# Shaping a minibinder against a bacterial phospholipase D

Target, phospholipase D from Betaproteobacteria: MRSEVAFAPDPAALQLVLKGIGSARQSIHMAAYVFTSKPVALALLDARQRGVEIAVVADRKESTASYSATRFLASKGLAVRLNGRYTILHHKFMIIDQLHVQTGSFNYTAAAASKNAENVLIIWNAADLAARYEAQWQQLWQEAAPLEDGASAAR

Starting binder, 89 residues: SAVLEKYGLSPETSATLRAMVRDYKETLRVMAEPDDDDDDERENAAVRAVSPSYTRRVIASMGKVLQKAAPGASSPAAVLEIFEGLRAE

The site is mostly helical. The binder's second helix lies against target Phe72 and Lys76, the following loop passes target Lys38, and the third helix runs from target Pro11 and Ser114 across Pro39 and Leu42 to Gln49. All structures and effects here are computer predictions, and real binding may differ. Substitutions always refer to the binder.

## The third helix and outlying positions

The first variant changes Asp40 to Asn, Glu43 to Asp, Val47 to Tyr and Val50 to Thr. The original residues hydrogen-bond to target Ser114, Ser37 and Ala110 and cover Lys38, Pro39 and Leu42. A large loss of affinity is predicted. No reliable binding mode emerges, perhaps because tyrosine crowds a valine-sized space.

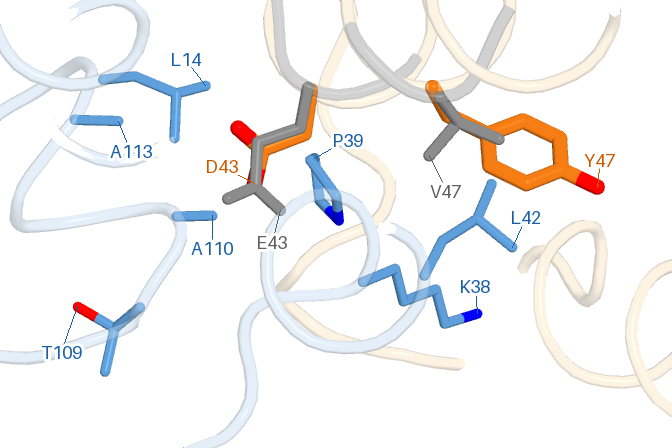
Glu43 to Asp and Val47 to Tyr near target Lys38 and Pro39, with old side chains gray, new ones orange and target residues blue. Only one of the repeated predictions is pictured each time, with dashes for its possible hydrogen bonds; some don't hold up in repeat predictions, and the text doesn't count them.

Glu5 to Lys and Leu9 to Val alter residues with no lasting target contact. Predicted affinity holds steady, and the starting design remains the current lead. Both replacements also stay clear of the target.

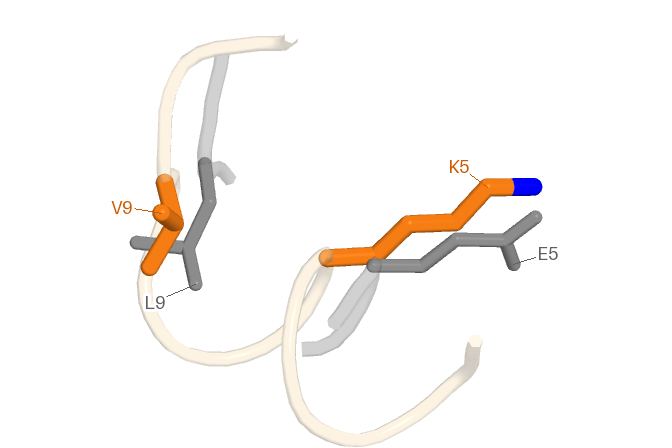
Glu5 to Lys and Leu9 to Val, with no target residue close enough to draw.

Glu43 to Lys and Val47 to Gly replace side chains resting on target Pro39. This is expected to reduce affinity sharply. The complex becomes uncertain; lysine may repel target Lys38, while glycine offers no side chain for packing.

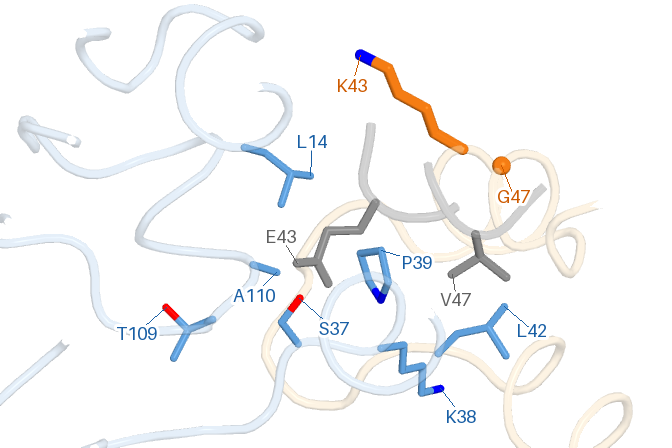
Glu43 to Lys and Val47 to Gly, overlaid on the earlier pose near target Lys38 and Pro39.

Asp35 to Gly removes a salt bridge to target Lys38, while Ser61 to Asn replaces a residue grazing target Gln49. The pair is expected to enhance affinity and becomes the current lead. Asn61 hydrogen-bonds to the backbone and side chain of target Gln49, and binder Asp36 now meets target Tyr67. Asparagine's longer reach plausibly helps, though glycine may also let the loop settle.

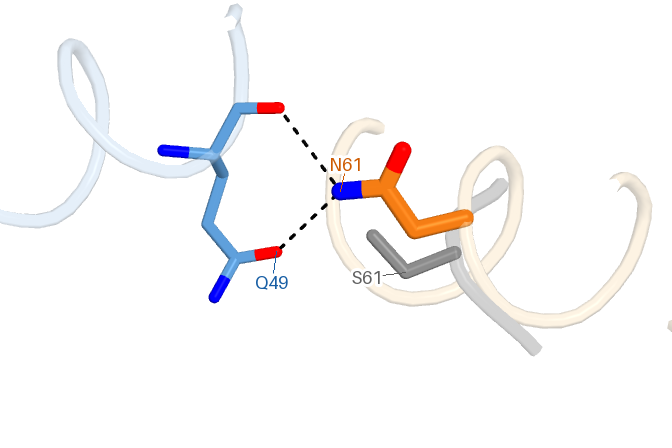
Ser61 to Asn beside target Gln49.

Ser53 to Phe and Tyr54 to His change residues that hydrogen-bond to target Asp46; the tyrosine also covers target Leu42, Leu45 and Gln49. Predicted affinity falls steeply. Both hydrogen bonds disappear, and the smaller, more polar histidine probably suits the leucines less well.

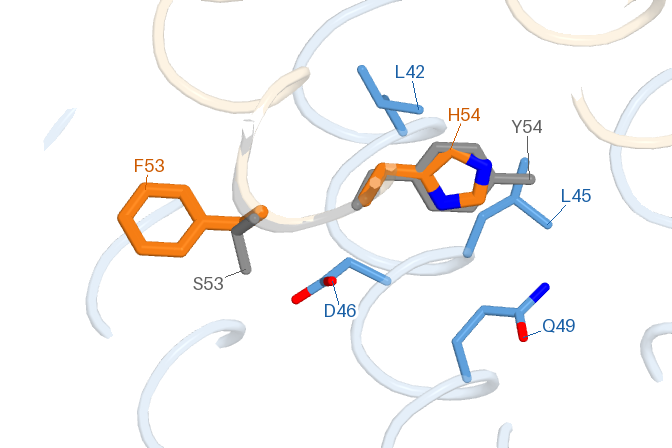
Tyr54 to His and Ser53 to Phe by target Leu42, Leu45 and Asp46.

Next come Val47 to Leu, Tyr54 to Arg, Arg57 to Asn and Asn61 to Ser, at positions spanning target Pro39 to Arg50. The predicted loss is large, leaving no dependable model of the complex. Placing a charge against the target's leucines is one possible cause.

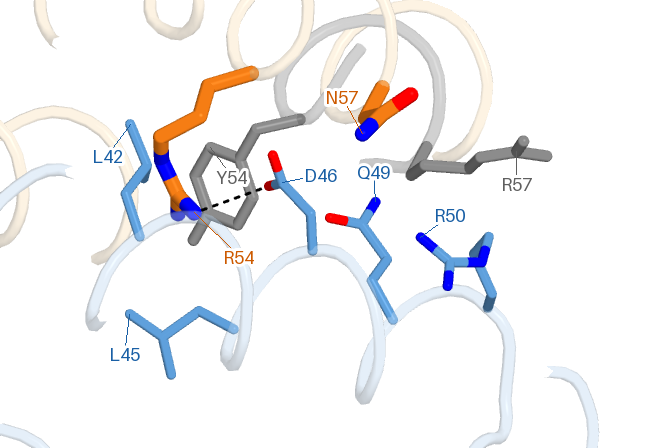
Tyr54 to Arg and Arg57 to Asn near target Leu45, Gln49 and Arg50.

## The second helix and the central contacts

One variant combines Glu26 to Arg, Asp37 to Met, Arg42 to Lys and Glu43 to Leu. Glu26 pairs with target Lys76, Asp37 skims target Ala110, and Arg42 and Glu43 hydrogen-bond to the target backbone. Affinity is expected to drop. Met37 gains packing on target Phe72, but those hydrogen bonds vanish and Arg26 faces a like charge, which may outweigh the gain.

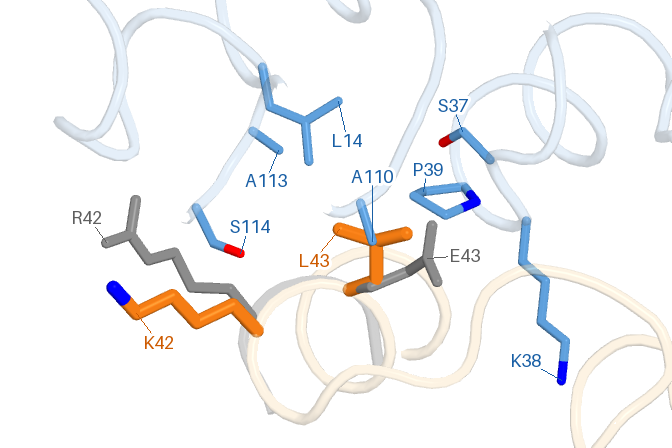
Glu43 to Leu and Arg42 to Lys near target Pro39 and Ser114.

Glu26 to Asp, Asp38 to Asn, Glu43 to Ala and Tyr54 to Leu follow. Asp38 has no stable partner, while the others engage target Lys76, Lys38 and the leucines, respectively. A large loss is predicted. The salt bridge survives, but binder Ala43 cannot hydrogen-bond to target Lys38 and Leu54 misses target Leu45, suggesting that these side chains are too small.

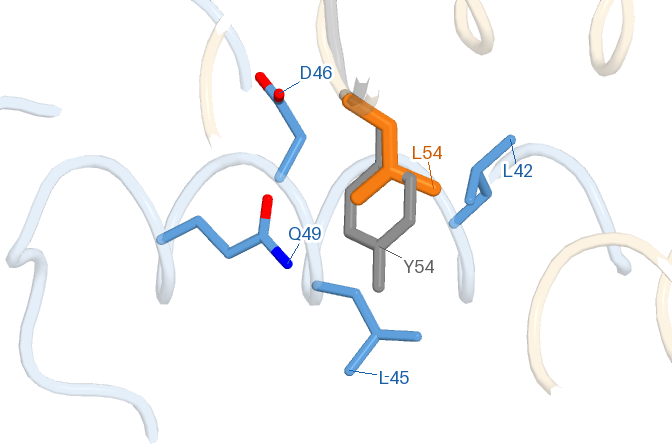
Tyr54 to Leu beside target Leu42 and Leu45.

Val30 to Leu and Met31 to Trp enlarge residues lying on target Phe72; the methionine also reaches target Lys38 and Leu42. The substitutions are expected to reduce affinity greatly. Leu30 leaves target Phe72 and Trp31 loses target Leu42, so the added bulk may disturb a close fit.

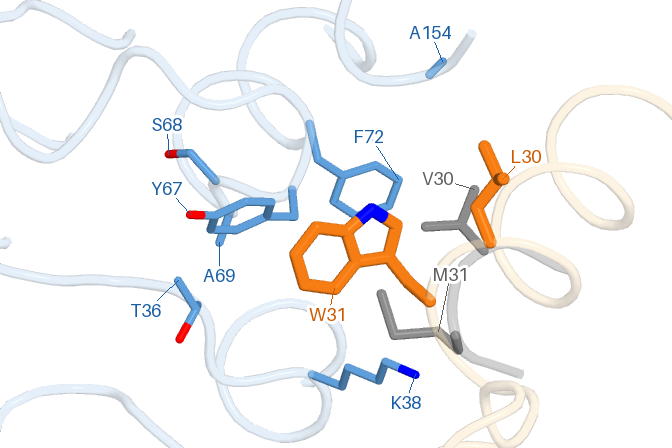
Met31 to Trp and Val30 to Leu near target Lys38 and Phe72.

Asp23 to Asn, Glu43 to Lys, Val50 to His and Arg57 to Glu alter contacts with target Lys76, Lys38, Leu42 and Arg50, respectively. Modelled affinity is far lower, and the binder's placement is uncertain. Glu57 might complement target Arg50, but any benefit is hidden by the other changes.

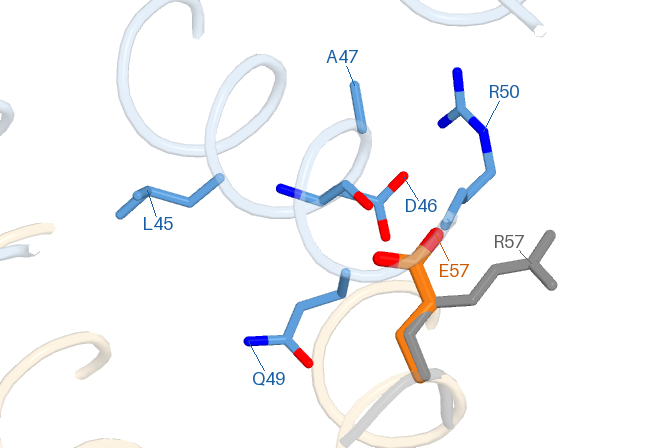
Arg57 to Glu, overlaid on the earlier pose near target Asp46 and Arg50.

Glu43 to Gln, Ala46 to Asp, Val50 to Ile and Tyr54 to Glu rework the face covering target Pro39 and Leu42. Another large predicted loss results, with no trustworthy pose. Burying new carboxylates against nonpolar surface is probably costly.

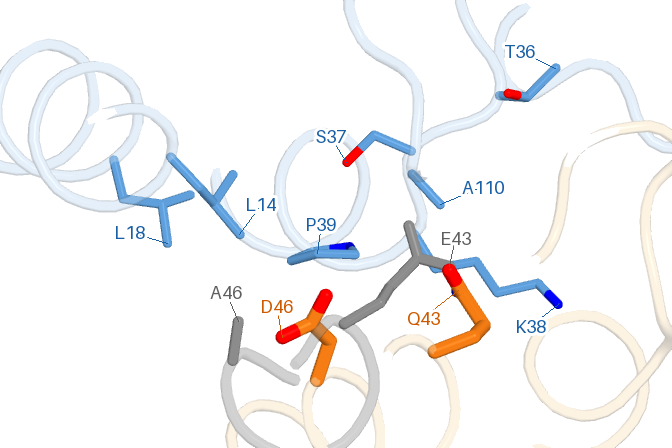
Glu43 to Gln and Ala46 to Asp around target Pro39.

Ala46 to Gly trims a contact with target Pro39, and Tyr54 to Phe removes the hydroxyl from the ring covering the leucines. Predicted affinity is essentially unchanged, so the current lead stays. Phe54 keeps the tyrosine's contacts, including a backbone hydrogen bond with target Asp46, suggesting that the ring matters more than its hydroxyl.

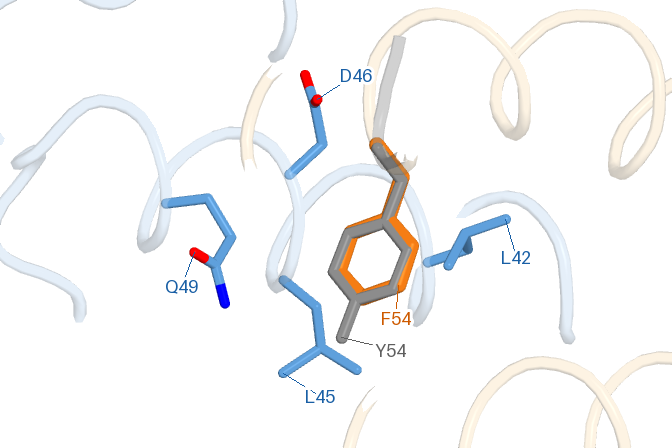
Tyr54 to Phe against target Leu42, Leu45 and Gln49.

Met31 to Ala shortens the side chain between target Lys38, Leu42 and Phe72, while Ser53 to Phe replaces a hydrogen-bonding partner of target Asp46. The outcome is a predicted loss. Both new residues make only glancing contact, so lost packing and the missing hydrogen bond could each contribute.

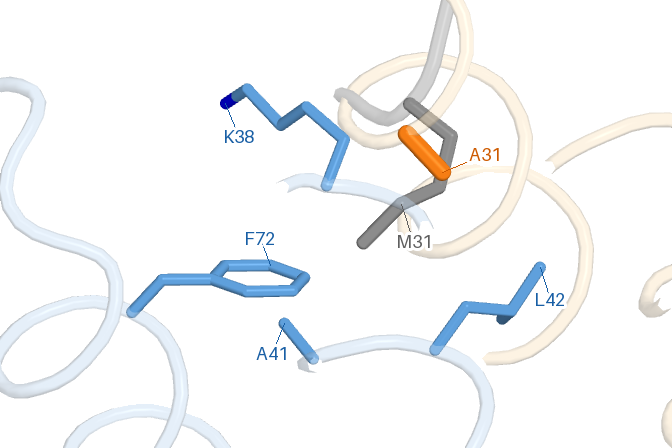
Met31 to Ala near target Lys38, Leu42 and Phe72.

## The rim and the connecting loop

Asp23 to Arg and Glu33 to Lys reverse charges at a salt bridge to target Lys76 and a backbone hydrogen bond to target Lys38. Affinity is expected to fall substantially. The backbone bond persists, but the salt bridge is gone. Positive charges probably sit poorly beside these lysines.

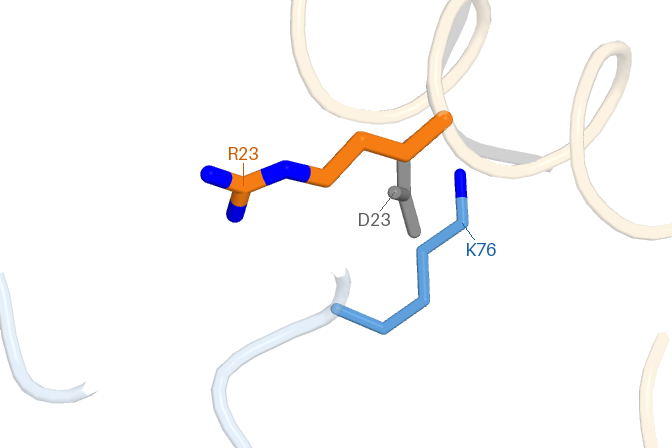
Asp23 to Arg beside target Lys76.

Asp36 to Glu, Arg42 to Met, Ser51 to Ala and Pro52 to Lys arrive together. Asp36 touches target Tyr67, and Arg42 hydrogen-bonds to the backbone of target Pro9 and Ala113; the others make little or no contact. A predicted gain makes this the current lead. Met42 packs against target Pro11, Leu14, Ala113 and Ser114, a patch that may prefer an uncharged side chain. The other replacements hardly meet the target, although removing proline could steady the third helix.

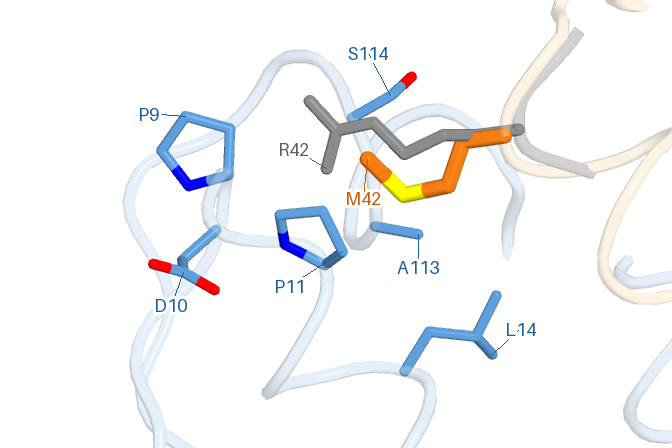
Arg42 to Met among target Pro11, Leu14, Ala113 and Ser114.

Glu26 to Asp shortens a partner of target Lys76, and Leu28 to Met changes a residue with no persistent target contact. No real shift in affinity is predicted, and neither is kept. Asp26 retains the salt bridge, so either acid appears to reach.

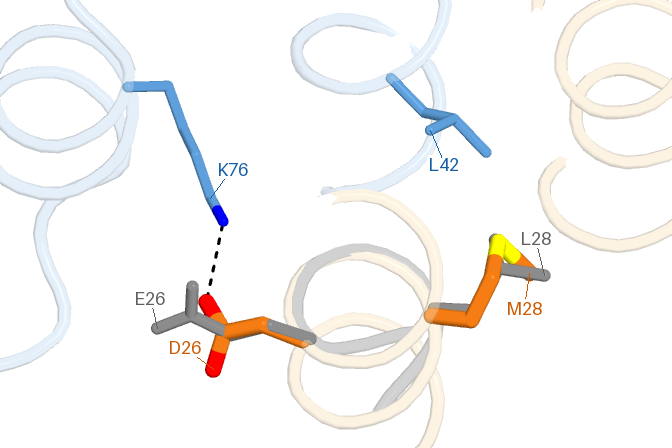
Glu26 to Asp and Leu28 to Met, with target Lys76 and Leu42.

Glu36 to Asp, Ala51 to Val, Ser53 to Asp and Val58 to Pro come next. The first two positions scarcely contact the target, Ser53 bonds to target Asp46, and Val58 rests on target Gln49. The predicted loss is severe, with no credible pose. Asp53 may repel target Asp46, and proline may break the helix.

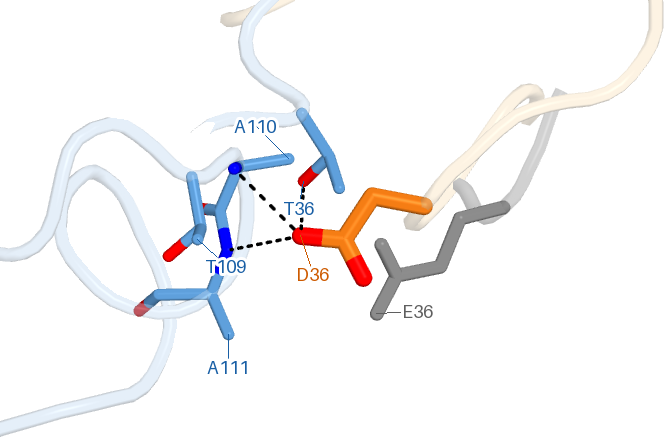
Glu36 to Asp near target Thr36 and Ala110.

Glu26 to Asp and Glu36 to Asp accompany Met42 to Gln and Arg57 to His. Glu26 pairs with target Lys76, Glu36 has no steady partner, Met42 covers the Pro11 patch, and Arg57 lies against target Gln49 and Arg50. Expected affinity stays level, leaving the current lead in place. Gln42 packs less extensively, while His57 hydrogen-bonds to target Asp46 and removes a like-charge pairing; these effects may cancel.

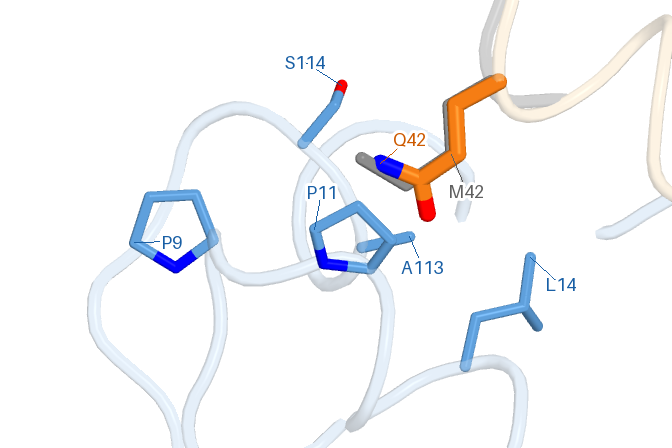
Met42 to Gln near target Pro11 and Ala113.

## The whole interface

The best design carries Asp35 to Gly, Asp36 to Glu, Arg42 to Met, Ser51 to Ala, Pro52 to Lys and Ser61 to Asn. Its interface is confidently modelled, and its predicted affinity is far above the starting binder's.

Final sequence: SAVLEKYGLSPETSATLRAMVRDYKETLRVMAEPGEDDDDEMENAAVRAVAKSYTRRVIANMGKVLQKAAPGASSPAAVLEIFEGLRAE

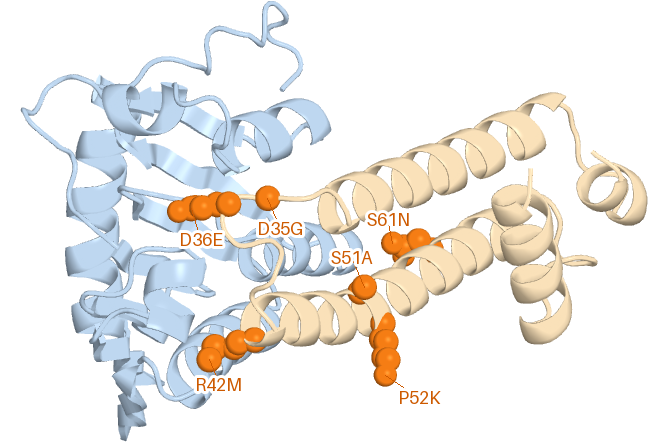
The final complex, with the target pale blue, the binder pale orange and substituted side chains as orange spheres.

Because substitutions came in groups, preferences at single positions are inferences. The predictions favor a fitted nonpolar core on the binder: Val30 and Met31 against target Phe72, Val47 and Val50 over target Pro39 and Leu42, and Tyr or Phe at 54 across the target's leucines.

Around that core, they favor acids at binder positions 23 and 26 for target Lys76, an uncharged Met or Gln at 42, Ser53 for target Asp46 and Asn61 for target Gln49. Binder Glu43 is worth keeping, since every variant replacing it shows a predicted loss. The models argue against positive charges facing the target's lysines, new charges or extra bulk in the core, and proline at binder position 58.